# Nanobody mutations against holo-[acyl-carrier-protein] synthase

The target is holo-[acyl-carrier-protein] synthase from Abyssicoccus albus.

Target sequence: MIVGVGTDITTVSRFERIIEKNARFAAKILTPSELSVYNDKKGMNQLQYLAGRFAVKEAVAKAFGTGIGELNFQHIECLNNELGAPIVNVINNRIDSRYHNLMIHASISHNEDQVVAFVVIEEECVE

Starting nanobody, numbered sequentially rather than by an antibody scheme: EVQLVESGGGLVQAGGSLRLSCVASGIDFSDDRLAWYRQPPGNERDWVATIYQSDTYYADSVKGRFTVSRDNAKNTLYLQMNSLEPEDTATYYCWDLDLDIWGQGTLVTVSS

This is the structural model for those sequences.
């Protein structure tokens, strides 16, 4: 059963301006594992990765109906499987349990300067 | 230098209204994630409201009474507070979540 959907669109170049003025921004948005991936990238690929993860996490929080707040960027982790597909999990057990034990599906697309994330949250059907 | 300055706080009777403002200088925060937090006397800061693009989110304690908005032309974040209760007494802060910059706070006191 689908319990929520969320989308976010953001401009990649916005993040260049932000990280220039806030050196801690990437580490605030990205989990340690994501930050390791980010640091291995260069140039536009690095900005696109950051923008993509930002957009996914905003979309997840929107799909929960809360936006970023109690559920924040460090509670949501988006890595890739061996096929390159995004795998999204809520990773902090000290937040409200409503955020756990759900299936989170995400798709990310971008062009030269825009990133779109689409998220579907579903509850496993016992039947 | 980037600064956020809150204003509009004061003393108001229960049931009254106030509008808080947070003006940014030194940067355009038009696309940034922006929030209001409040710190009741002797307590920790509590989340009140967040705005990102056209999306707004509210703590349960203020839903239906408070409205967050922004005027990008004036580089200003607003909090319209209606039906104020004594429990709303706090110092209110604005926060640019992307730049990680807080304002100095503005005190709101709601008398019974």
């Amino acid at each position: 059963m689908i319990v929520g959907v969320g989308t976010d669109i953001t401009t990649v170049s916005r993040f260049e301006r932000i990280i220039e003025k806030n050196a801690r921004f990437a580490a605030k948005i990205l989990t340690p594992s994501e930050l390791s991936v980010y640091n291995d990238k260069k140039g536009m690929n690095q900005l696109q990765y950051l923008a993509g993860r930002f957009a996914v996490k905003e979309a997840v929080a929107k799909a929960f109906g809360t936006g970023i707040g109690e559920l924040n960027f460090q509670h949501i982790e988006c890595l890739n499987n061996e096929l390159g597909a995004p795998i999204v999990n809520v990773i902090n057990n000290r937040i409200d349990s409503r955020y756990h034990n759900l299936m989170i599906h995400a798709s990310i697309s971008h062009n030269e300067d825009q990133v779109v994330a689409f998220v579907v949250i579903e509850e496993e059907c016992v039947e | 230098e980037v600064q956020l300055v809150e204003s509009g706080g004061g003393l108001v009777q229960a049931g009254g209204s106030l509008r808080l403002s947070c003006v940014a200088s030194g940067i355009d925060f038009s696309d940034d994630r922006l929030a209001w937090y409040r710190q009741p006397p002797g307590n920790e800061r509590d989340w009140v409201a967040t705005i990102y693009q056209s999306d707004t989110y509210y703590a349960d304690s203020v839903k239906g009474r408070f409205t967050v908005s922004r005027d990008n032309a004036k580089n200003t974040l607003y909090l319209q507070m209606n039906s104020l209760e004594p429990e709303d007494t706090a110092t209110y802060y604005c926060w640019d979540l992307d730049l990680d910059i807080w304002g100095q706070g503005t005190l709101v006191t709601v008398s019974s």

All structures and effects on binding described here come from computation, and none has been measured.

## Tyr52Arg

The binder's Tyr52, in CDR2, hydrogen-bonds to target Asp8 and rests against Phe54 and Glu58. Tyr52Arg yields a binder predicted to grip the target more firmly than the starting design, and it becomes the baseline.

Arg52 forms a salt bridge with target Asp8 and a hydrogen bond to the Ile9 backbone. Binder Asp31 also gains a salt bridge to target Arg14, while binder Arg33 loses its bridge to Glu58. A positive charge probably suits this acidic spot, despite the target's nearby Arg14 and Lys62.

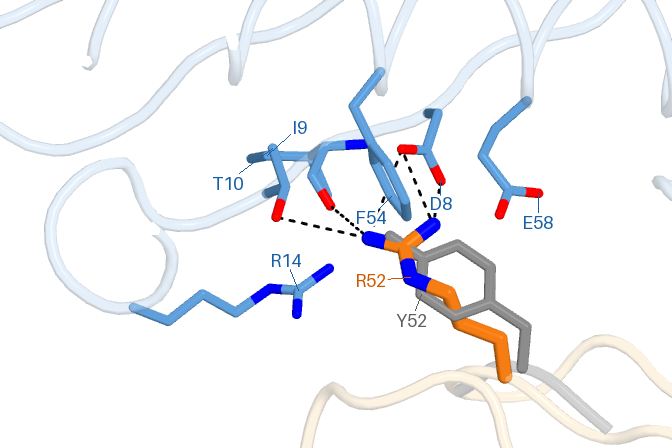
Tyr52Arg near target Asp8, Ile9 and Glu58, with the old side chain in gray, the new one in orange and target residues in blue. Here and below, any dashes link polar atoms that lie close in one sampled model; the text counts only contacts that most of the models share.

## Leu97Trp + Asp98Met + Asp100Leu

In the binder's CDR3, Leu97 has no lasting contact, Asp98 pairs with target Arg14 beside Ile18 and Phe25, and Asp100 only grazes Asn22 and Lys28. This variant should bind more tightly than the baseline, and all three mutations carry forward.

The binder shifts its pose. Trp97 lies against target Lys28, Ile68, Asn72 and Phe73; Met98 meets Phe15, Phe25 and Phe54; and Leu100 sits against Asn22, Arg24, Phe25 and Lys28. Covering an aromatic patch with nonpolar side chains plausibly outweighs the lost salt bridge, although this candidate cannot divide the credit among them.

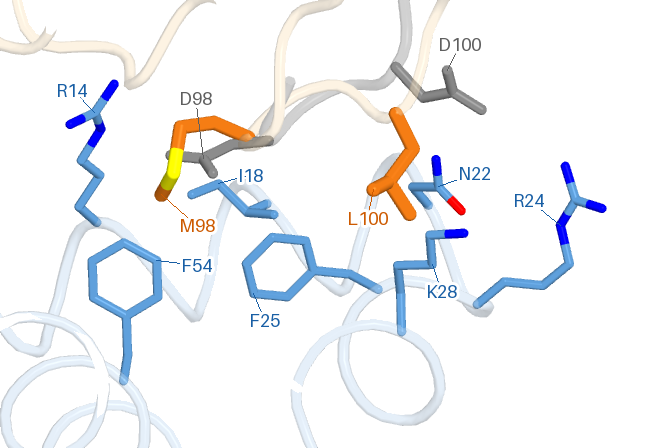
Asp98Met and Asp100Leu with target Arg14, Asn22, Phe25, Lys28 and Phe54.

## Trp97Leu

This candidate reverts only the binder's Trp97, which spans target Lys28, Ile68, Asn72 and Phe73. The predicted binding verdict is unfavorable, so tryptophan stays.

Leu97 keeps Phe73 and finds Ile29, but gives up the other partners. The broad indole ring seems to fill space that a smaller hydrophobic group cannot. The reversion shows that Trp97 makes its own contribution to the modelled interface.

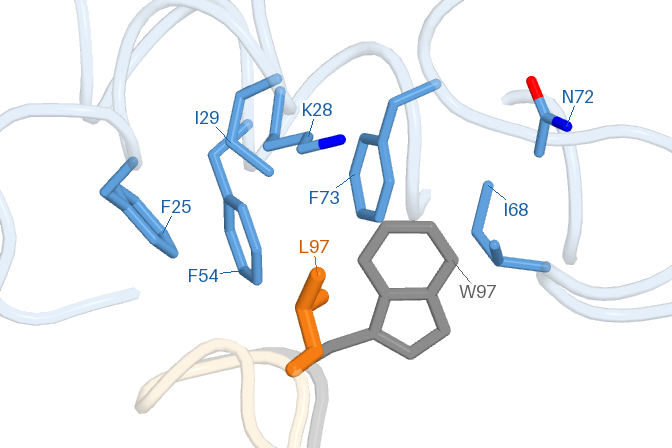
Trp97Leu among target Lys28, Ile29, Ile68, Asn72 and Phe73.

## Leu100Ile

The binder's Leu100 nestles against target Asn22, Arg24, Phe25 and Lys28. Leu100Ile is evaluated for its effect on binding, and the computed call is unfavorable. The baseline keeps leucine.

Ile100 has much the same neighbors, though it now meets Arg24 through a backbone hydrogen bond. The contacts explain little here, but isoleucine branches closer to the main chain and may fit the surface less comfortably.

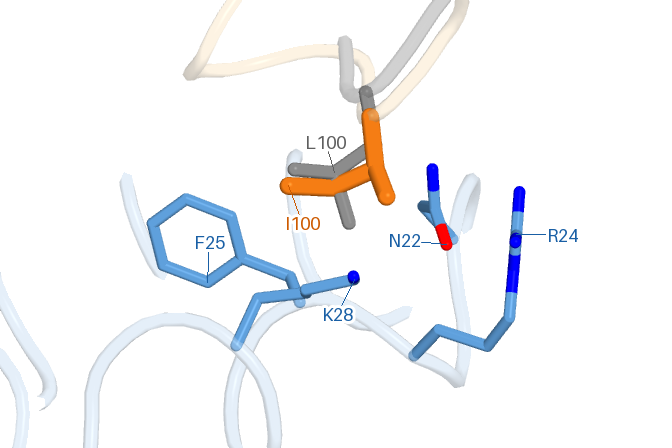
Leu100Ile beside target Asn22, Arg24, Phe25 and Lys28.

## Asp31Tyr + Trp97Leu + Leu100Asp

Binder Asp31, in CDR1, only brushes target Arg14, whereas Trp97 and Leu100 cover the surface around Phe73, Lys28 and Phe25. The combination yields a binder expected to grip far less firmly than the baseline, and it is dropped.

Tyr31 stays marginal, Leu97 touches target Phe54 and Phe73, and Asp100 forms a salt bridge with Lys28 while losing leucine's other partners. Reduced nonpolar coverage is a likely cause, but only Trp97Leu has been examined alone.

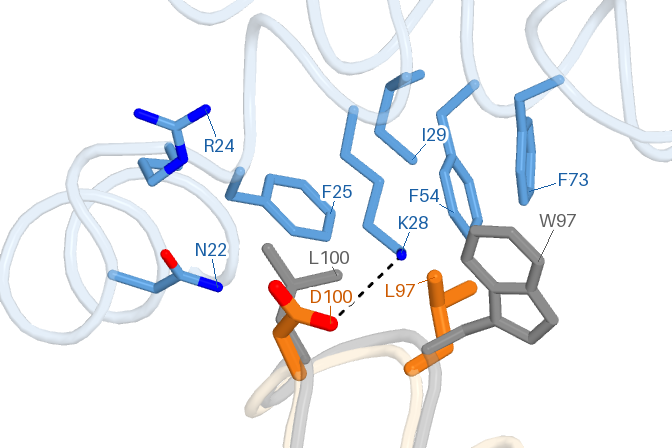
Trp97Leu and Leu100Asp with target Phe25, Lys28, Phe54 and Phe73.

## Arg52Lys

In the baseline, binder Arg52 forms salt bridges with both target Asp8 and Glu58, close to Lys62. The Arg52Lys variant should bind less tightly, so arginine remains.

Lys52 keeps both bridges, leaving no obvious missing contact to blame. Arginine's flat guanidinium group offers more hydrogen-bond donors and may span the acids with better geometry. Charge alone appears insufficient.

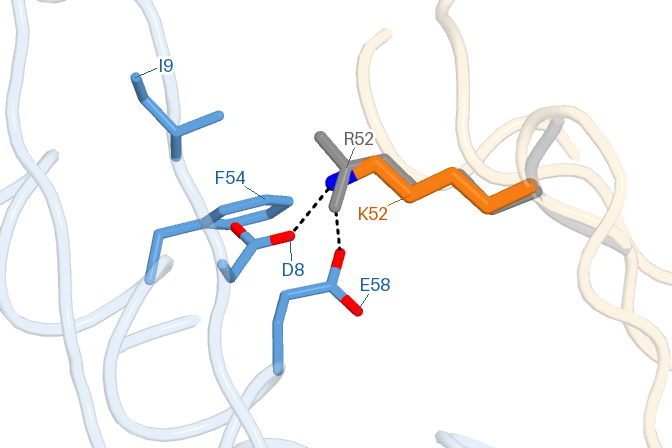
Arg52Lys near target Asp8, Phe54 and Glu58.

## Trp95Glu

Trp95, at the base of the binder's CDR3, leans on target Lys28. For Trp95Glu, the predicted verdict is strongly unfavorable, and the baseline stands.

Glu95 makes no stable contact, even with that lysine available. Other binder residues gain contacts around target Arg14, Phe54 and Ile9, but Trp47 loses Gly69, and both Thr50 and Trp97 lose Ile68. Trp95 may therefore help position its neighbors against this target loop.

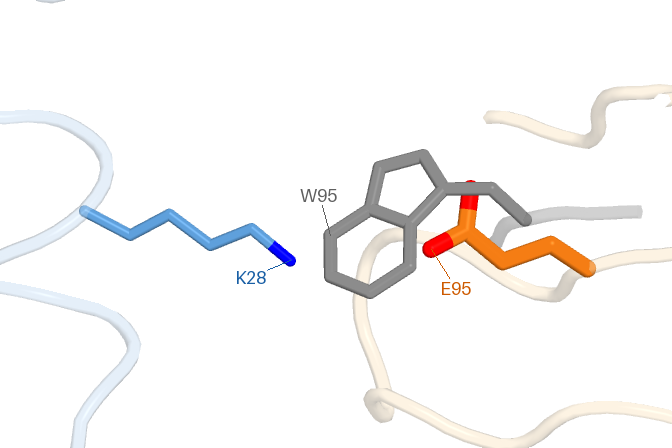
Trp95Glu with target Lys28.

## Asp32Arg

The binder's Asp32, in CDR1, forms a salt bridge with target Arg14. When Asp32Arg is assessed for binding, the computed call is unfavorable, so aspartate is retained.

Arg32 finds no steady partner. The simplest reading is that the reversal removes an attraction and places a positive group near another positive group.

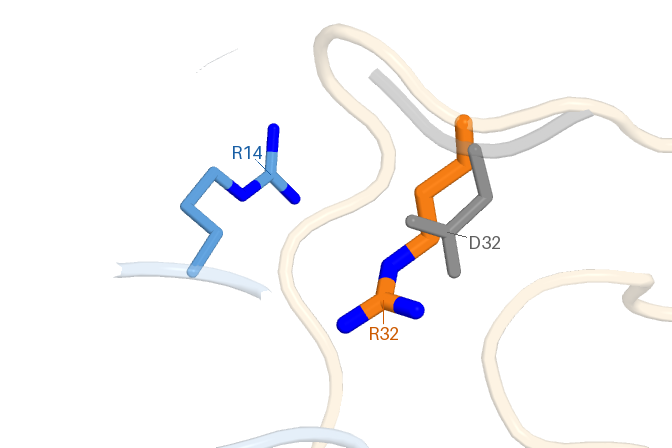
Asp32Arg with target Arg14.

## Arg52Glu

This candidate reverses the charge of binder Arg52, the partner of target Asp8 and Glu58. Arg52Glu yields a binder predicted to hold the target less firmly than the baseline, and it is set aside.

Glu52 loses both salt bridges and sits near the like charge of Glu58. Binder Asp32 also loses its bridge to target Arg14. Repulsion at the acidic site may thus disturb the neighboring loop too.

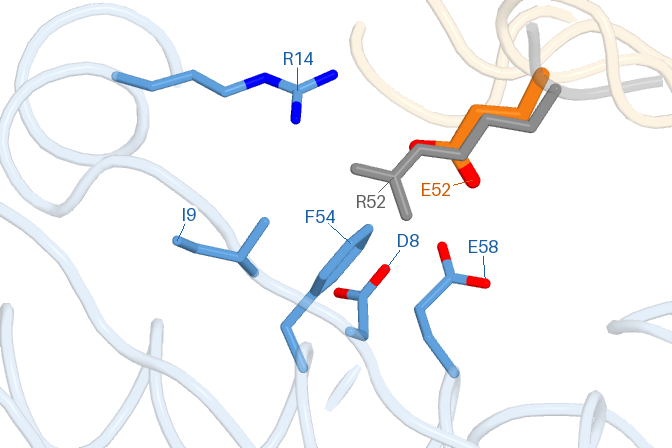
Arg52Glu near target Asp8, Arg14 and Glu58.

## Asp32Glu + Arg52Ser + Tyr57Gly

Binder Asp32 pairs with target Arg14, Arg52 pairs with Asp8 and Glu58, and Tyr57, in CDR2, covers Gly65, Thr66 and Gly67. This variant should bind much less tightly than the baseline, and none of its mutations is kept.

Glu32 preserves the bridge to Arg14, but Ser52 has no lasting contact and Gly57 scarcely reaches Thr66. The two shortened side chains are the likelier causes, though their effects cannot be separated.

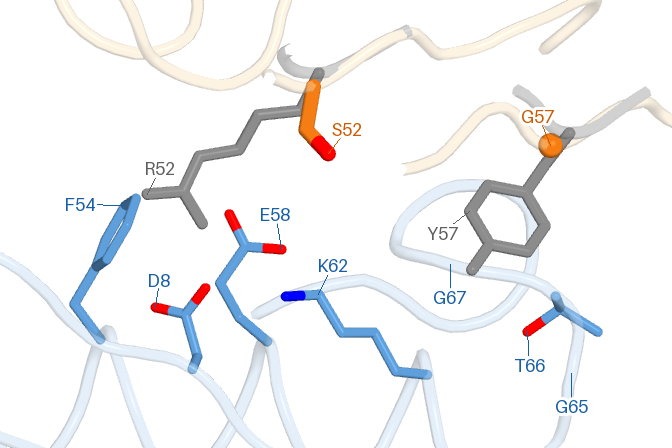
Tyr57Gly and Arg52Ser with target Asp8, Glu58, Gly65, Thr66 and Gly67.

## Tyr57Thr

Here binder Tyr57 alone is changed, where its ring lies across target Gly65, Thr66 and Gly67. The modelled binding verdict on Tyr57Thr is unfavorable, and tyrosine stays.

Thr57 touches Thr66 and hydrogen-bonds to the backbone of Thr66 and Gly67. Glycines leave the main chain exposed, and a flat ring resting on it appears to be worth more than these new hydrogen bonds.

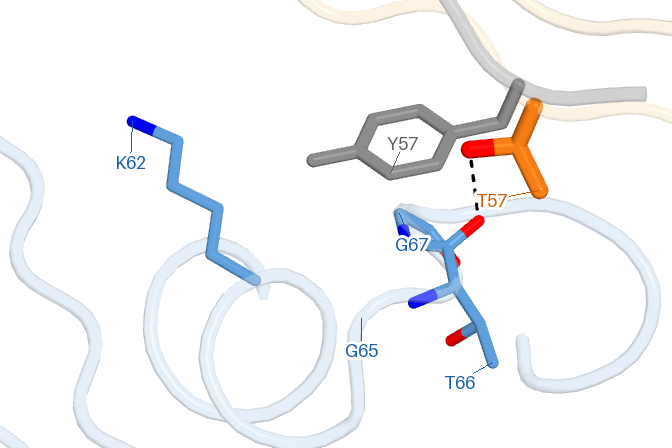
Tyr57Thr beside target Gly65, Thr66 and Gly67.

## Tyr57Leu

The binder's Tyr57 is replaced again at the target's Gly65 to Gly67 stretch, this time by leucine. Evaluated for binding, Tyr57Leu receives a strongly unfavorable prediction, and the baseline is unchanged.

Leu57 contacts target Ala61 and Lys62 instead. Binder Arg52 gains hydrogen bonds to target Ile9 and Thr10, but Asp32 loses its bridge to Arg14, and Arg33 and Thr50 lose Ile68. Together with the threonine result, this suggests that the site needs the ring's shape as well as nonpolar surface.

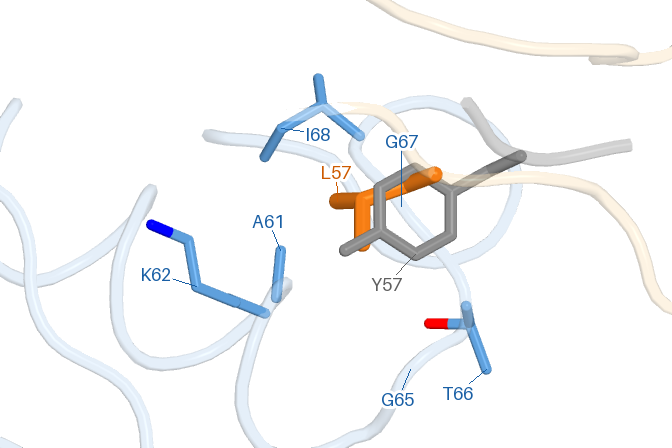
Tyr57Leu with target Ala61, Lys62, Gly65, Thr66 and Gly67.

## Trp97Glu

This mutation puts an acid in place of binder Trp97, amid target Lys28, Ile68, Asn72 and Phe73. Trp97Glu yields a binder computed to grip far less firmly than the baseline, and it is discarded.

Glu97 merely skims target Phe25, Ile68 and Phe73, and forms no bridge to Lys28. Moving a charge out of water into nonpolar surroundings is costly, which may explain why glutamate fares worse than leucine here.

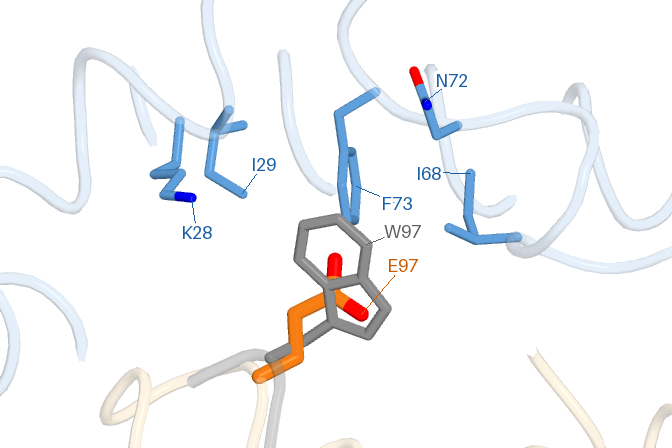
Trp97Glu among target Lys28, Ile68, Asn72 and Phe73.

## Arg33Glu

The binder's Arg33, in CDR1, forms a salt bridge with target Glu58 and touches Ile68. The Arg33Glu variant should bind more tightly, and it becomes the new baseline.

Glu33 sits near the like charge of Glu58, so its own contacts do not explain the gain. Elsewhere, binder Arg52 regains target Phe54 and Gln53 hydrogen-bonds to the Ile9 backbone, while Tyr57 loses Gly65. Perhaps removing a positive neighbor that competes for Glu58 lets Arg52 settle better.

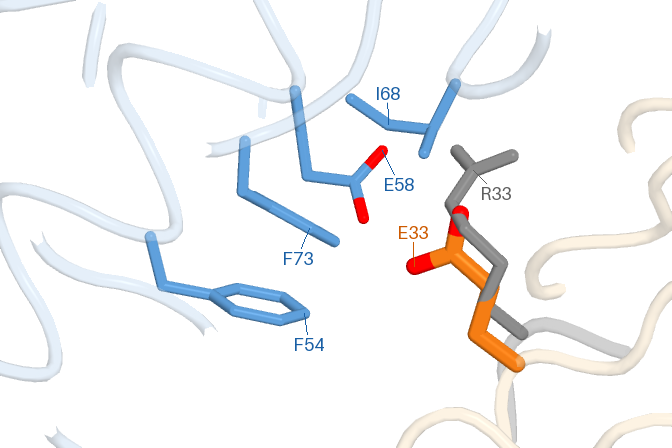
Arg33Glu near target Phe54, Glu58, Ile68 and Phe73.

## Thr50Glu

Binder Thr50, in CDR2, hydrogen-bonds to the backbone of target Ile68. Looking at Thr50Glu, the predicted binding verdict is strongly unfavorable, so threonine remains.

No reliable pose emerges for this candidate, and its contacts cannot be described. A longer, charged side chain may simply not fit so close to the target's main chain.

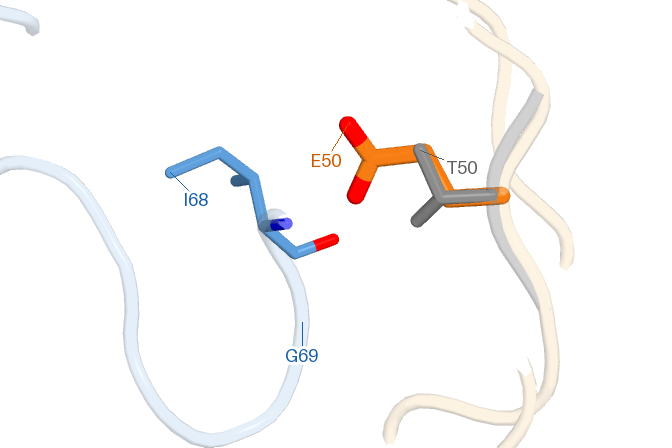
Thr50Glu, laid onto the baseline's pose, beside target Ile68 and Gly69.

## Glu33Lys

The binder's Glu33 lies near target Glu58, with no salt bridge between them. Glu33Lys is evaluated for binding, and the computed call is unfavorable. Glutamate is kept.

Lys33 bridges to Glu58 and touches Ile68 and Phe73. However, binder Arg52 loses target Phe54 and sits near Lys62, and Gln53 loses its bond to Ile9. Both positive residues tried at position 33 trail glutamate, which fits the idea that they interfere with Arg52.

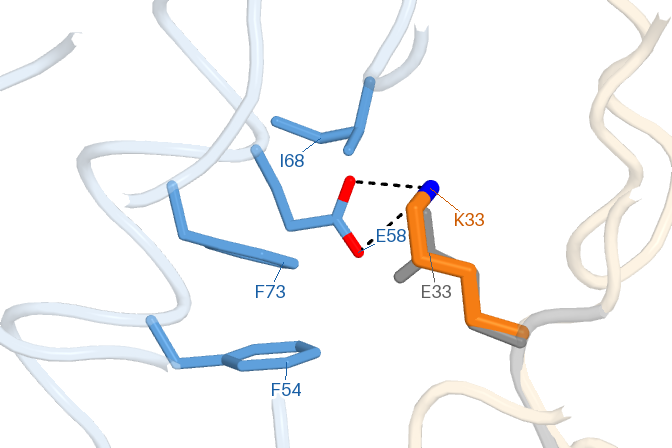
Glu33Lys near target Phe54, Glu58, Ile68 and Phe73.

## Ser30Gly

Binder Ser30, in CDR1, makes only glancing contact with target Arg14. Ser30Gly yields a binder predicted to grip about as firmly as the baseline, which stays in place.

Gly30 has no steady contact. Binder Asp31 loses a backbone hydrogen bond to target Arg14, and Tyr57 regains Gly65. The serine side chain probably contributes little at this edge of the interface.

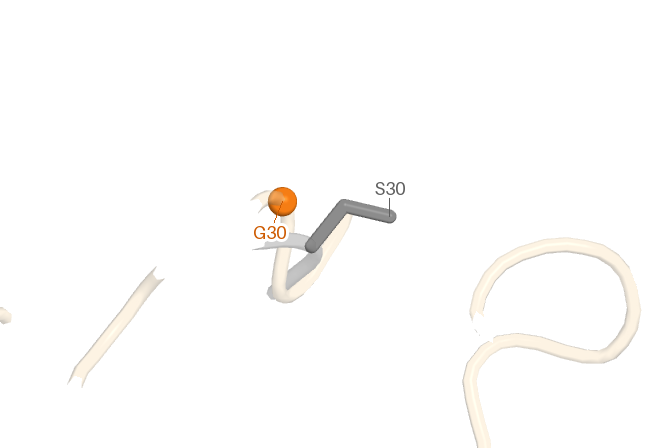
Ser30Gly, with no target residue close enough to be drawn.

## Ser30Asn + Asp32Tyr + Trp97Leu

Binder Ser30 grazes target Arg14, Asp32 forms a salt bridge with it, and Trp97 covers Lys28, Ile68, Asn72 and Phe73. This variant should bind far less tightly than the baseline, and it is not adopted.

Neither Asn30 nor Tyr32 holds a contact, and Leu97 reaches only target Phe54 and Phe73. Binder Arg52, Gln53 and Trp95 also lose contacts. Earlier single mutations at positions 32 and 97 suggest that both matter, though their shares here are unknown.

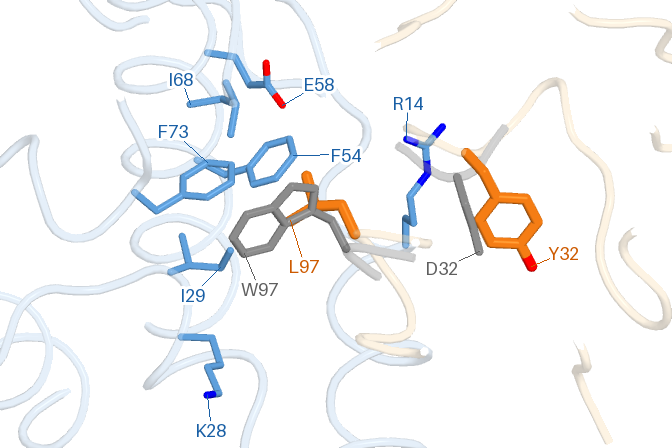
Trp97Leu and Asp32Tyr with target Arg14, Lys28, Phe54, Ile68 and Phe73.

## The resulting design

The best design overall carries Arg33Glu + Tyr52Arg + Leu97Trp + Asp98Met + Asp100Leu. It is predicted to bind far better than the starting nanobody, with a confidently modelled interface.

Final sequence: EVQLVESGGGLVQAGGSLRLSCVASGIDFSDDELAWYRQPPGNERDWVATIRQSDTYYADSVKGRFTVSRDNAKNTLYLQMNSLEPEDTATYYCWDWMLLIWGQGTLVTVSS

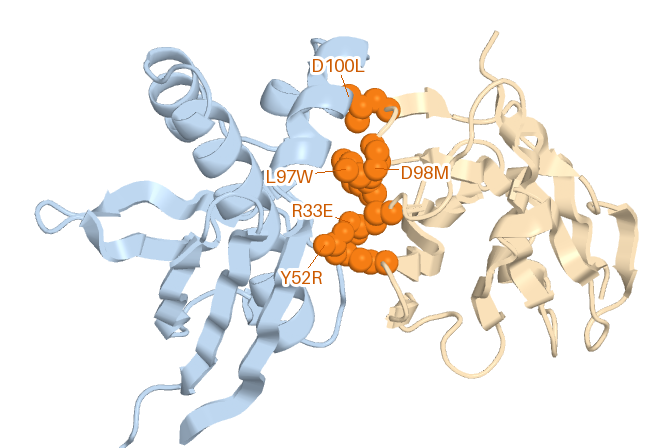
The whole final complex, with the target in pale blue, the binder in pale orange and the side chains that differ from the start as orange spheres.

## What this target wants from a binder

The predictions favor a large, nonpolar CDR3 face over the target's Phe25, Lys28, Phe54, Ile68 and Phe73. Binder positions 95 and 97 do best with tryptophan, and position 100 prefers leucine to isoleucine. Met98 lies on the same patch, although its contribution is never isolated.

Charged sites favor specific partners: binder Arg52 for target Asp8 and Glu58, and an acid at binder position 32 for Arg14. Binder Asp55 also pairs with target Lys62, but is untested. Along the target's glycine-rich loop, the predictions favor a flat aromatic ring at binder position 57 and the small, polar Thr50. Position 30 tolerates glycine.

The changes to avoid are acids at binder positions 50, 52, 95 and 97, smaller side chains at 57 and 97, and positive charges at 32 and 33. Position 33 carries the wider lesson: a new salt bridge can accompany weaker predicted binding, so each mutation must also be judged by what happens to its neighbors.